Side-chain swaps in a nanobody against N-acetyltransferase YjaB

The target was the N-acetyltransferase YjaB: MTVVLRAATAGDGAAVAEVYLRSYDTALPDVRRPHTDDEVREYIRHVVIPRGTTWVARAAGSVVGMMVLDGERLGQLYLDPAWRGRGIGDRFVALAKERSPDGLTLWTFQVNAPARRFYERHGFTPTQWTDGDNEEGEPDVRYDWRP

The starting nanobody, numbered sequentially along its chain, was: EVQLVESGGGLVQPGGSLRLSCAASGFTFSDEAMYWVRQAPGKGLEWVATISKDGDETYYVDSVKGRFTISRDNAKKSLYLQMNSLRAEDTAVYYCARDFPFPLYHRRKSEYSKYRGQGTLVTVSS

A model of the two together, with the target as the first chain:
């Protein structure tokens, strides 16, 4: 299996949006999305990709993963469900640590046990808990990593 | 400290033109896509336009296509919005923004002010 990580380009927007939507719906079926699928697609094309902070994982001619890394903030990390369990997430975290060697911060929903186990395995620790101070209204938790 | 300072707003007649400017500091301007957003009286924020970090790609909400042009000068750390053929419905406070608050990302509502300036008022009236 050859998986290549690279910075996203404008042409990646549609594929990144589909990875996000499939991954979110599979991982978080009970967390309300406040925006429609088309609003998410528009946001990714017009806001996320042009910001220049997105990385993609490509395999077999397809985008199979995405990560948004904005300074110290790991804002998004999503994998195509069919491509999970193959070390791609580990490679994204390694890239994030390389690009932000003084530390990283992220948020994930408290109910997302698989994501929380993944980040804890990578040396992240929970530092702040909310009752849903976010657009989703869903309790989340901040994780920090320090070298 | 991040600062975004908009200018160039004012009162203009329908069909007129204005050019908005935004001076950016406190971050690496050339590494970020930039946005104009607006808030009409009594309404929520509306995304207006996006420009990629190198200026190669631009995007517009349908209601302003063909009338507004977003541009940037990375050497001057400045963002611009040329607004032509203005209409009454363009009346709003216009904000220069690093981010559009369209939630996909566990964003703290209390941090929105770190992503946009104070705004400049555009009034289109006879």

All structures and binding effects described here were predicted by computation, not measured.

1. p.Ala33Leu and p.Leu104Phe on the binder raised predicted binding over the starting design. In CDR1, Ala33 had lacked a steady contact, whereas Leu33 reached target Arg51. In CDR3, Phe104 kept leucine's contacts with target Tyr20, Tyr43 and Ile44 and its backbone hydrogen bond to Gln76, adding packing against Val48 and Gln76. The ring plausibly filled this largely nonpolar site better, although neither swap was tested alone. Both were carried forward.

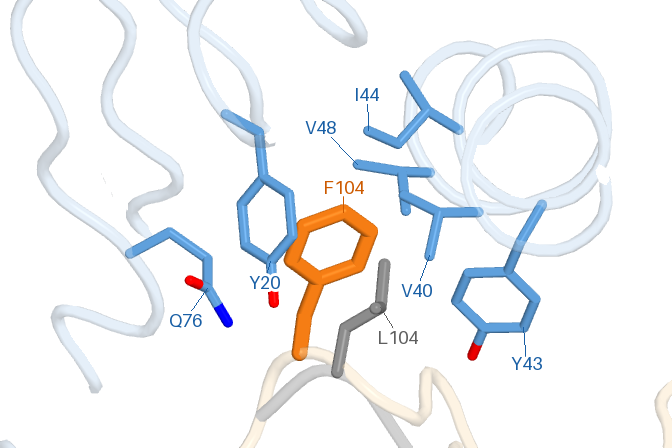
The p.Leu104Phe swap, with the old side chain gray, the new one orange, and target residues including Tyr20, Tyr43 and Val48 blue. Here and below, any dashes link polar atoms that lie close in one sampled model; only those that persist from model to model count as bonds in the text.

2. In silico, p.Arg107His left affinity about the same as in the best design so far. Arg107 in CDR3 had lain near the similarly charged target Arg73, while histidine found no steady partner. Any relief from repulsion may have been offset by losses elsewhere, including the backbone hydrogen bond from binder Phe104 to target Gln76. The swap was not kept.

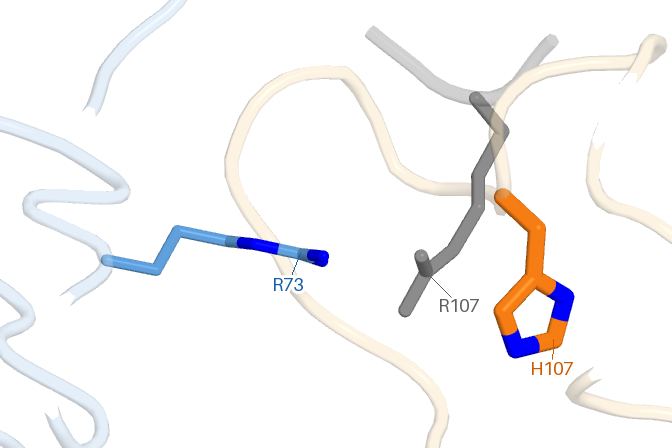
The p.Arg107His swap beside target Arg73.

3. Versus the best design so far, the mutant carrying p.Tyr35Trp and p.Phe104Met was predicted to be the weaker binder. In CDR1, Trp35 touched target Val47 and Arg51 but lacked tyrosine's hydrogen bond to Arg51. Binder Met104 retained only target Gln76, giving up the nonpolar contacts of the ring. Either loss could have mattered, and both swaps were dropped.

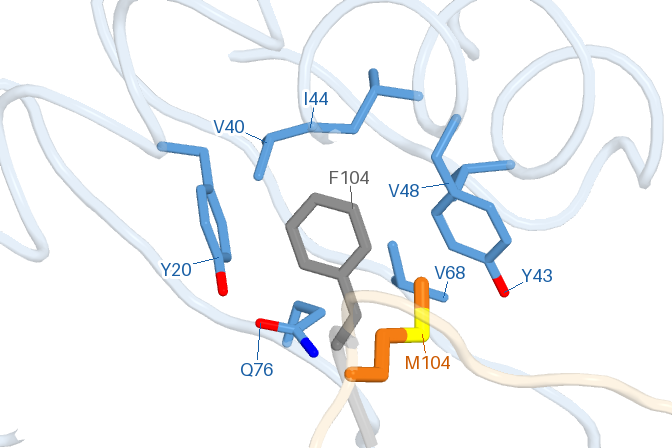
The p.Phe104Met swap among target Tyr20, Tyr43, Ile44, Val48 and Gln76.

4. p.Phe104Arg on the binder lowered predicted binding relative to the best design so far. Arginine lost all of phenylalanine's contacts and brought its positive charge near target Arg73. This single swap suggested that a charged, flexible chain was a poor substitute for a ring against target Tyr20, Tyr43, Ile44 and Val48. The binder kept Phe104.

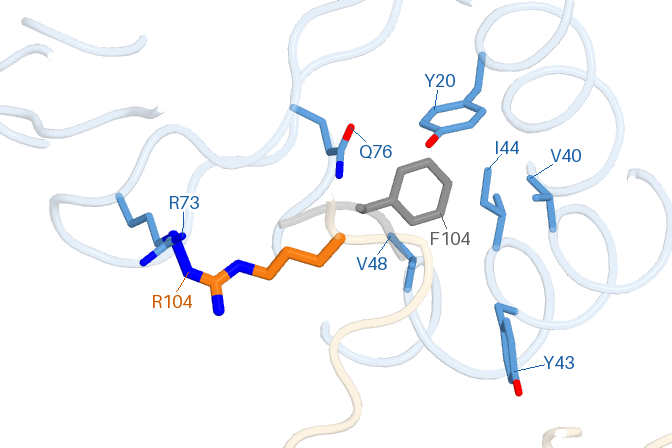
The p.Phe104Arg swap with target Tyr20, Tyr43, Arg73 and Gln76.

5. In silico, p.Leu33Pro with p.Ser110Asp reduced affinity below that of the best design so far. Binder Pro33 still rested against target Arg51. In CDR3, however, Ser110 had hydrogen-bonded to target Asp133, and aspartate replaced that bonding with adjacent negative charges. Repulsion was a likely cause, though proline's effect on CDR1 could not be excluded. Neither swap was retained.

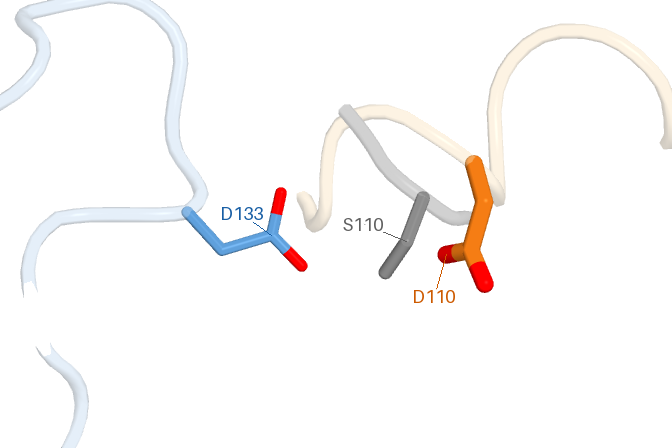
The p.Ser110Asp swap beside target Asp133.

6. Against the best design so far, the mutant with p.Thr50Glu and p.Tyr105Phe was predicted to bind far more weakly. Thr50 in CDR2 had only grazed target His46 and Val47, while Tyr105 in CDR3 had lain against target Val68 and Gly75. The mutant could not be placed reliably on the target, so contacts could not show whether the added charge or the missing hydroxyl mattered. It was set aside.

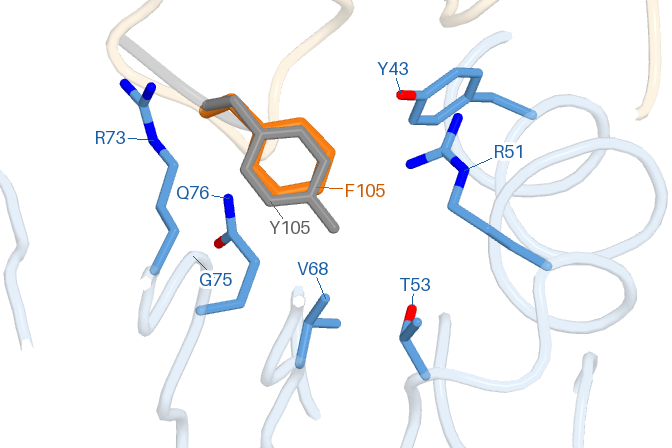
The p.Tyr105Phe swap with target Arg51, Val68, Arg73 and Gly75.

7. p.Phe104Gln and p.Arg108Lys on the binder sent predicted binding far below the best design so far. Besides removing the Phe104 ring, they replaced a CDR3 arginine that had touched target Trp107, hydrogen-bonded to the Asp133 backbone and formed a salt bridge with Asp140. The modelled complex was too uncertain to reveal new contacts or separate the effects, and both swaps were discarded.

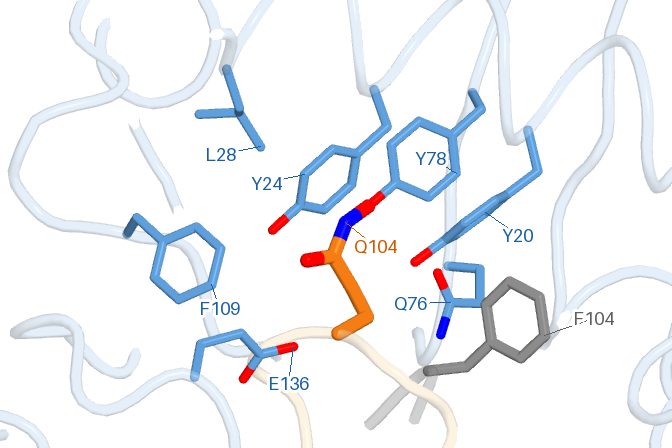
The p.Phe104Gln swap with target Tyr20, Tyr24, Gln76 and Tyr78.

8. In silico, p.Phe100Pro raised affinity above that of the best design so far. Phe100 in CDR3 had offered only a backbone hydrogen bond to target Tyr43, whereas proline nestled against target Tyr43, Val47 and Arg51. Its compact ring may have fitted this helical surface better, and its restricted backbone may have steadied the loop. The swap was carried forward.

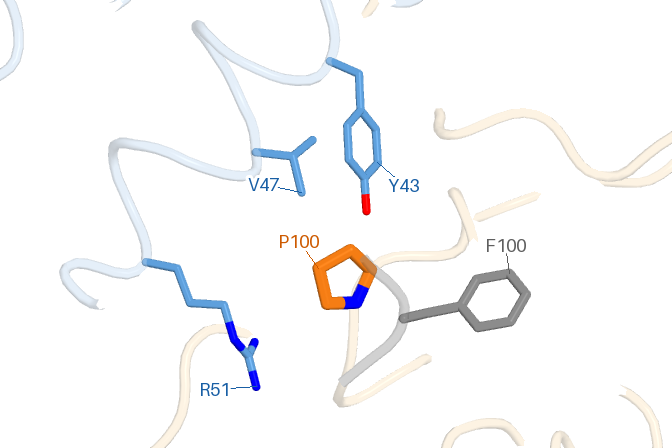
The p.Phe100Pro swap with target Tyr43, Val47 and Arg51.

9. Versus the best design so far, the mutant with p.Arg107Tyr and p.Arg108Asn was predicted to be much the stronger binder. Binder Tyr107 lay against target Trp107 and removed a positive charge near target Arg73. Binder Asn108 still touched target Trp107 and Asp133, though arginine's hydrogen bond and its salt bridge to Asp140 disappeared. Elsewhere, binder Arg98 and Tyr105 gained hydrogen bonds to target Arg51. Since histidine at 107 had brought no gain, charge removal alone seemed an insufficient explanation. Both swaps were kept, their shares unresolved.

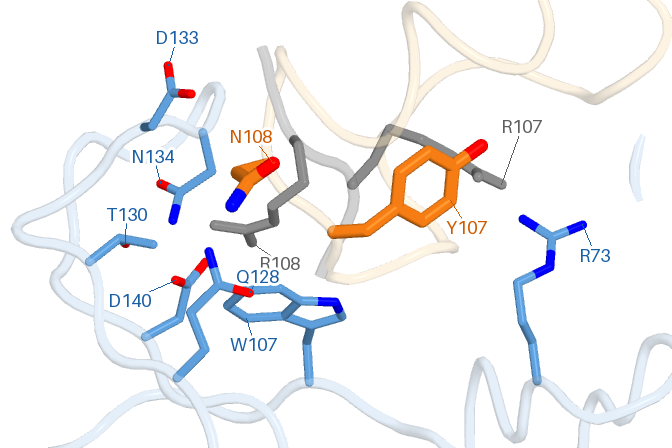
The p.Arg107Tyr and p.Arg108Asn swaps with target Arg73, Trp107, Asp133 and Asp140.

10. p.Phe102Asp and p.His106Arg on the binder cut predicted binding sharply from the best design so far. In CDR3, Phe102 had contacted target Glu135 and made a backbone hydrogen bond to target Tyr43; aspartate merely brushed them. Binder Arg106 preserved histidine's packing against target Trp107 and Phe109 and added a salt bridge to Glu136, but binder Asn108 and Lys109 lost contacts with target Asp133. The losses apparently outweighed the new bridge, and neither swap was kept.

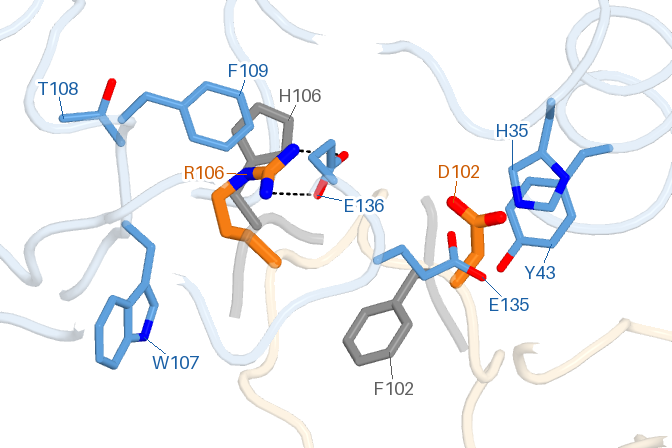
The p.Phe102Asp and p.His106Arg swaps with target Tyr43, Trp107, Phe109, Glu135 and Glu136.

11. In silico, p.Tyr59Asn left affinity far below that of the best design so far. Tyr59 in CDR2 had spanned target His46 and Pro50. Asparagine touched and hydrogen-bonded to His46 but no longer reached Pro50, and binder Arg98 lost its backbone hydrogen bond to target Arg51. A small polar group seemed unable to replace the broad ring, so tyrosine stayed.

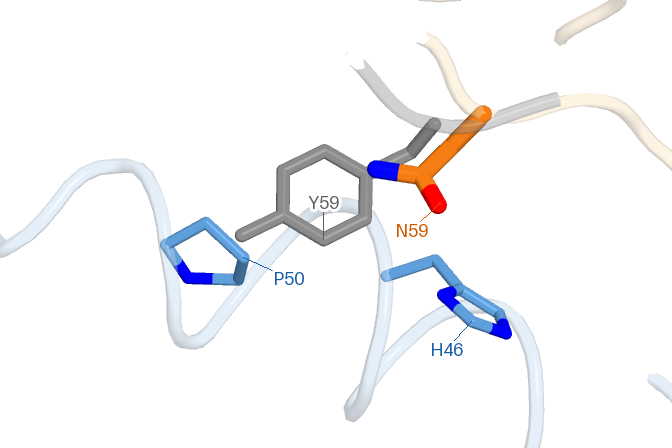
The p.Tyr59Asn swap beside target His46 and Pro50.

12. Compared with the best design so far, the mutant with p.Tyr35Phe and p.His106Thr was predicted to be a far weaker binder. The first swap removed the hydroxyl from a tyrosine that had hydrogen-bonded to target Arg51, and the second removed a ring that had met target Trp107 and Phe109. No dependable arrangement of the complex emerged, leaving the cause unsettled. Both swaps were dropped.

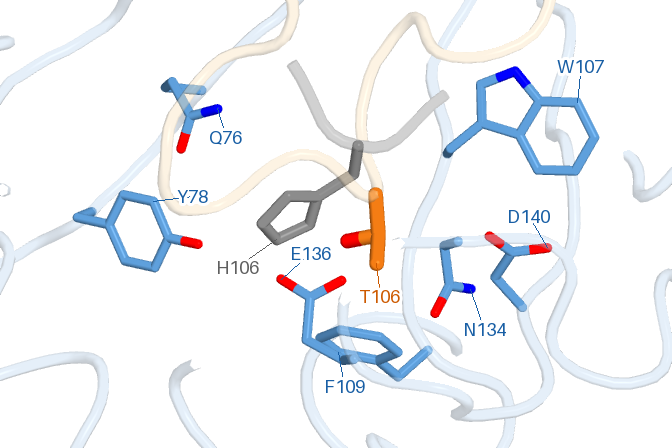
The p.His106Thr swap with target Trp107, Phe109, Glu136 and Asp140.

13. p.Tyr59Ile on the binder brought predicted binding down from the best design so far. Isoleucine touched target His46 and Pro50, as tyrosine had, so the contacts did not explain the decline. The penalty was smaller than with asparagine, consistent with a preference for nonpolar bulk and perhaps especially for a flat ring. The binder kept Tyr59.

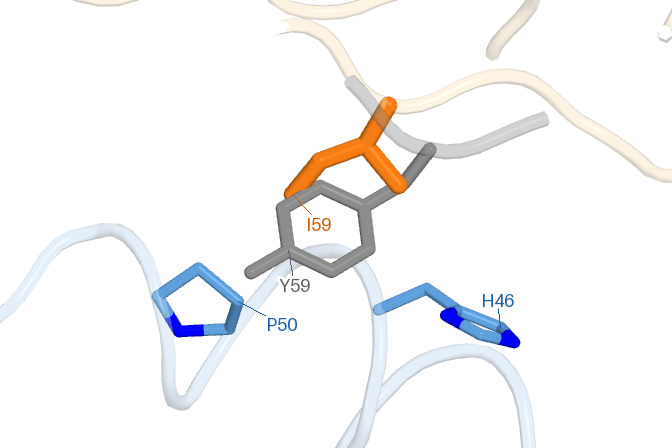
The p.Tyr59Ile swap beside target His46 and Pro50.

14. In silico, p.Tyr105Arg lowered affinity relative to the best design so far. Binder Tyr105 had hydrogen-bonded to target Arg51 and Asp70 while resting against Val68 and Asp70. Arginine instead formed a salt bridge with target Asp140, and binder Pro101 and Phe104 lost their packing against target Tyr43. The new charge pair apparently did not repay leaving tyrosine's site, and the swap was not kept.

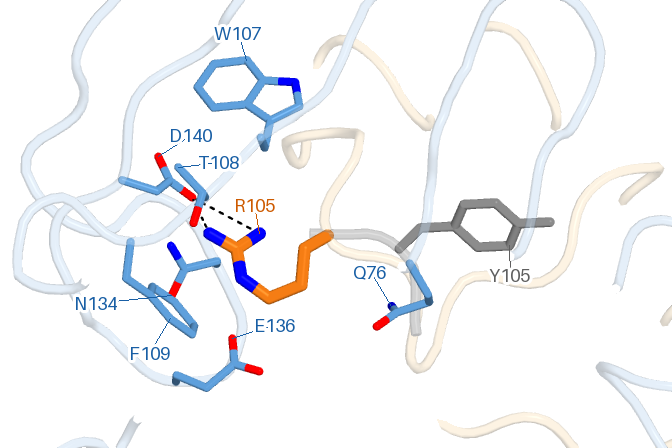
The p.Tyr105Arg swap with target Trp107, Phe109, Glu136 and Asp140.

15. Versus the best design so far, the mutant with p.Tyr105Phe and p.His106Arg was expected to bind far more weakly. Binder Phe105 touched target Val68, Asp70, Arg73 and Gly75 but lacked tyrosine's hydrogen bonds. Binder Arg106 gained salt bridges to target Glu136 and Asp140 and a backbone hydrogen bond to Trp107. As in the earlier Arg106 mutant, however, binder Asn108 and Lys109 lost contacts with target Asp133. The missing hydroxyl, a shifted loop or both could have been responsible. Neither swap was retained.

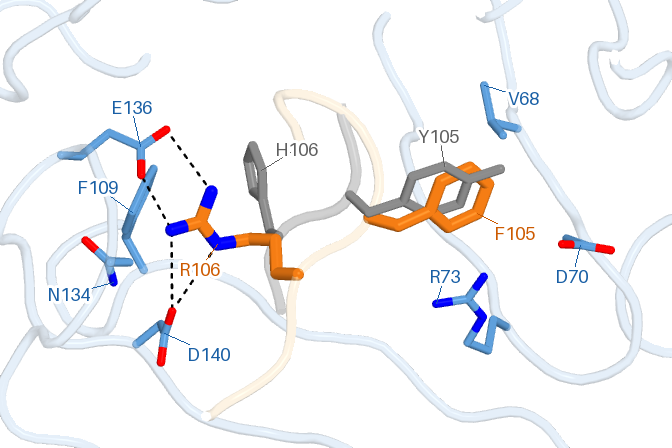
The p.Tyr105Phe and p.His106Arg swaps with target Val68, Asp70, Glu136 and Asp140.

16. p.Tyr105Val on the binder put predicted binding far below the best design so far. Valine only skimmed target Gly75, Gln76 and Glu136, losing tyrosine's interactions with target Arg51, Val68 and Asp70. It was probably too short to fill the site and had no polar group with which to compensate. The swap was discarded.

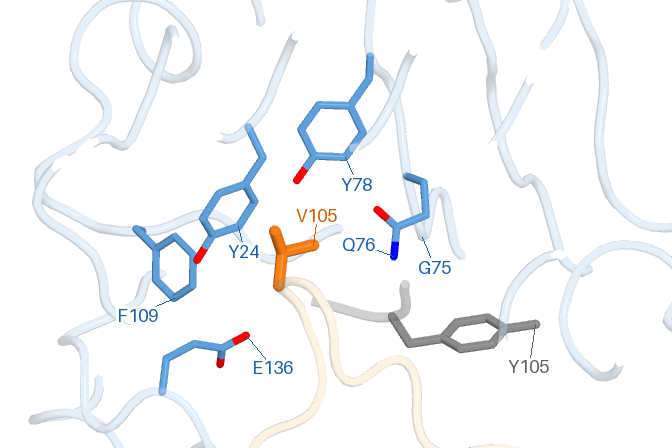
The p.Tyr105Val swap, with the old binder superimposed on the new pose, near target Gly75, Gln76 and Glu136.

The best design overall was mutant 9, which carried p.Ala33Leu, p.Phe100Pro, p.Leu104Phe, p.Arg107Tyr and p.Arg108Asn. Its interface was modelled with confidence, and it was predicted to bind far better than the start.

Its sequence was: EVQLVESGGGLVQPGGSLRLSCAASGFTFSDELMYWVRQAPGKGLEWVATISKDGDETYYVDSVKGRFTISRDNAKKSLYLQMNSLRAEDTAVYYCARDPPFPFYHYNKSEYSKYRGQGTLVTVSS

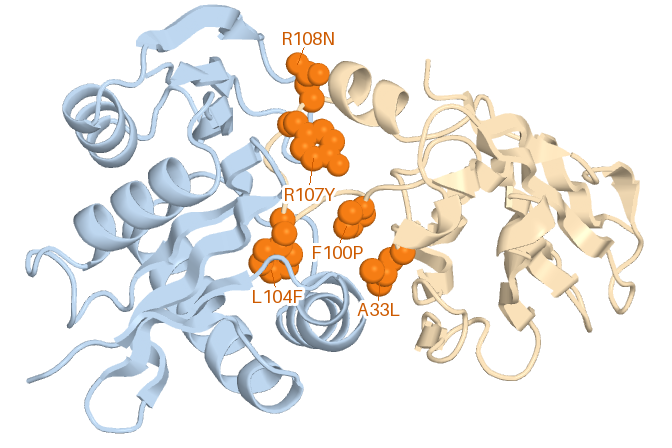
The whole final complex, with the target pale blue, the binder pale orange and side chains that differ from the start as orange spheres.

For YjaB, the predictions favored an interface carried mainly by ring-bearing side chains in CDR3. Binder position 104 suited phenylalanine against target Tyr20, Tyr43, Ile44 and Val48, and position 100 suited proline against target Val47 and Arg51. Binder position 105 did best with tyrosine, which combined packing with hydrogen bonds to target Arg51 and Asp70. Binder His106, Tyr107 and Asn108 gathered around target Trp107, although their individual contributions were not isolated.

Outside CDR3, the predictions favored binder Tyr59 across target His46 and Pro50. Paired swaps gave more tentative support to binder Leu33 and Tyr35 beside target Arg51 and, back in CDR3, to a neutral hydrogen-bonding Ser110 beside target Asp133.

The predictions argued against replacing the rings at binder positions 59, 104 and 105 with smaller or charged groups, and probably against bringing like charges near target Arg73 or Asp133. Salt bridges were an unreliable guide: mutants that gained them with target Glu136 or Asp140 fell in predicted binding, while the largest gain came as one was lost. Well-fitted rings and preserved hydrogen bonds appeared to matter more.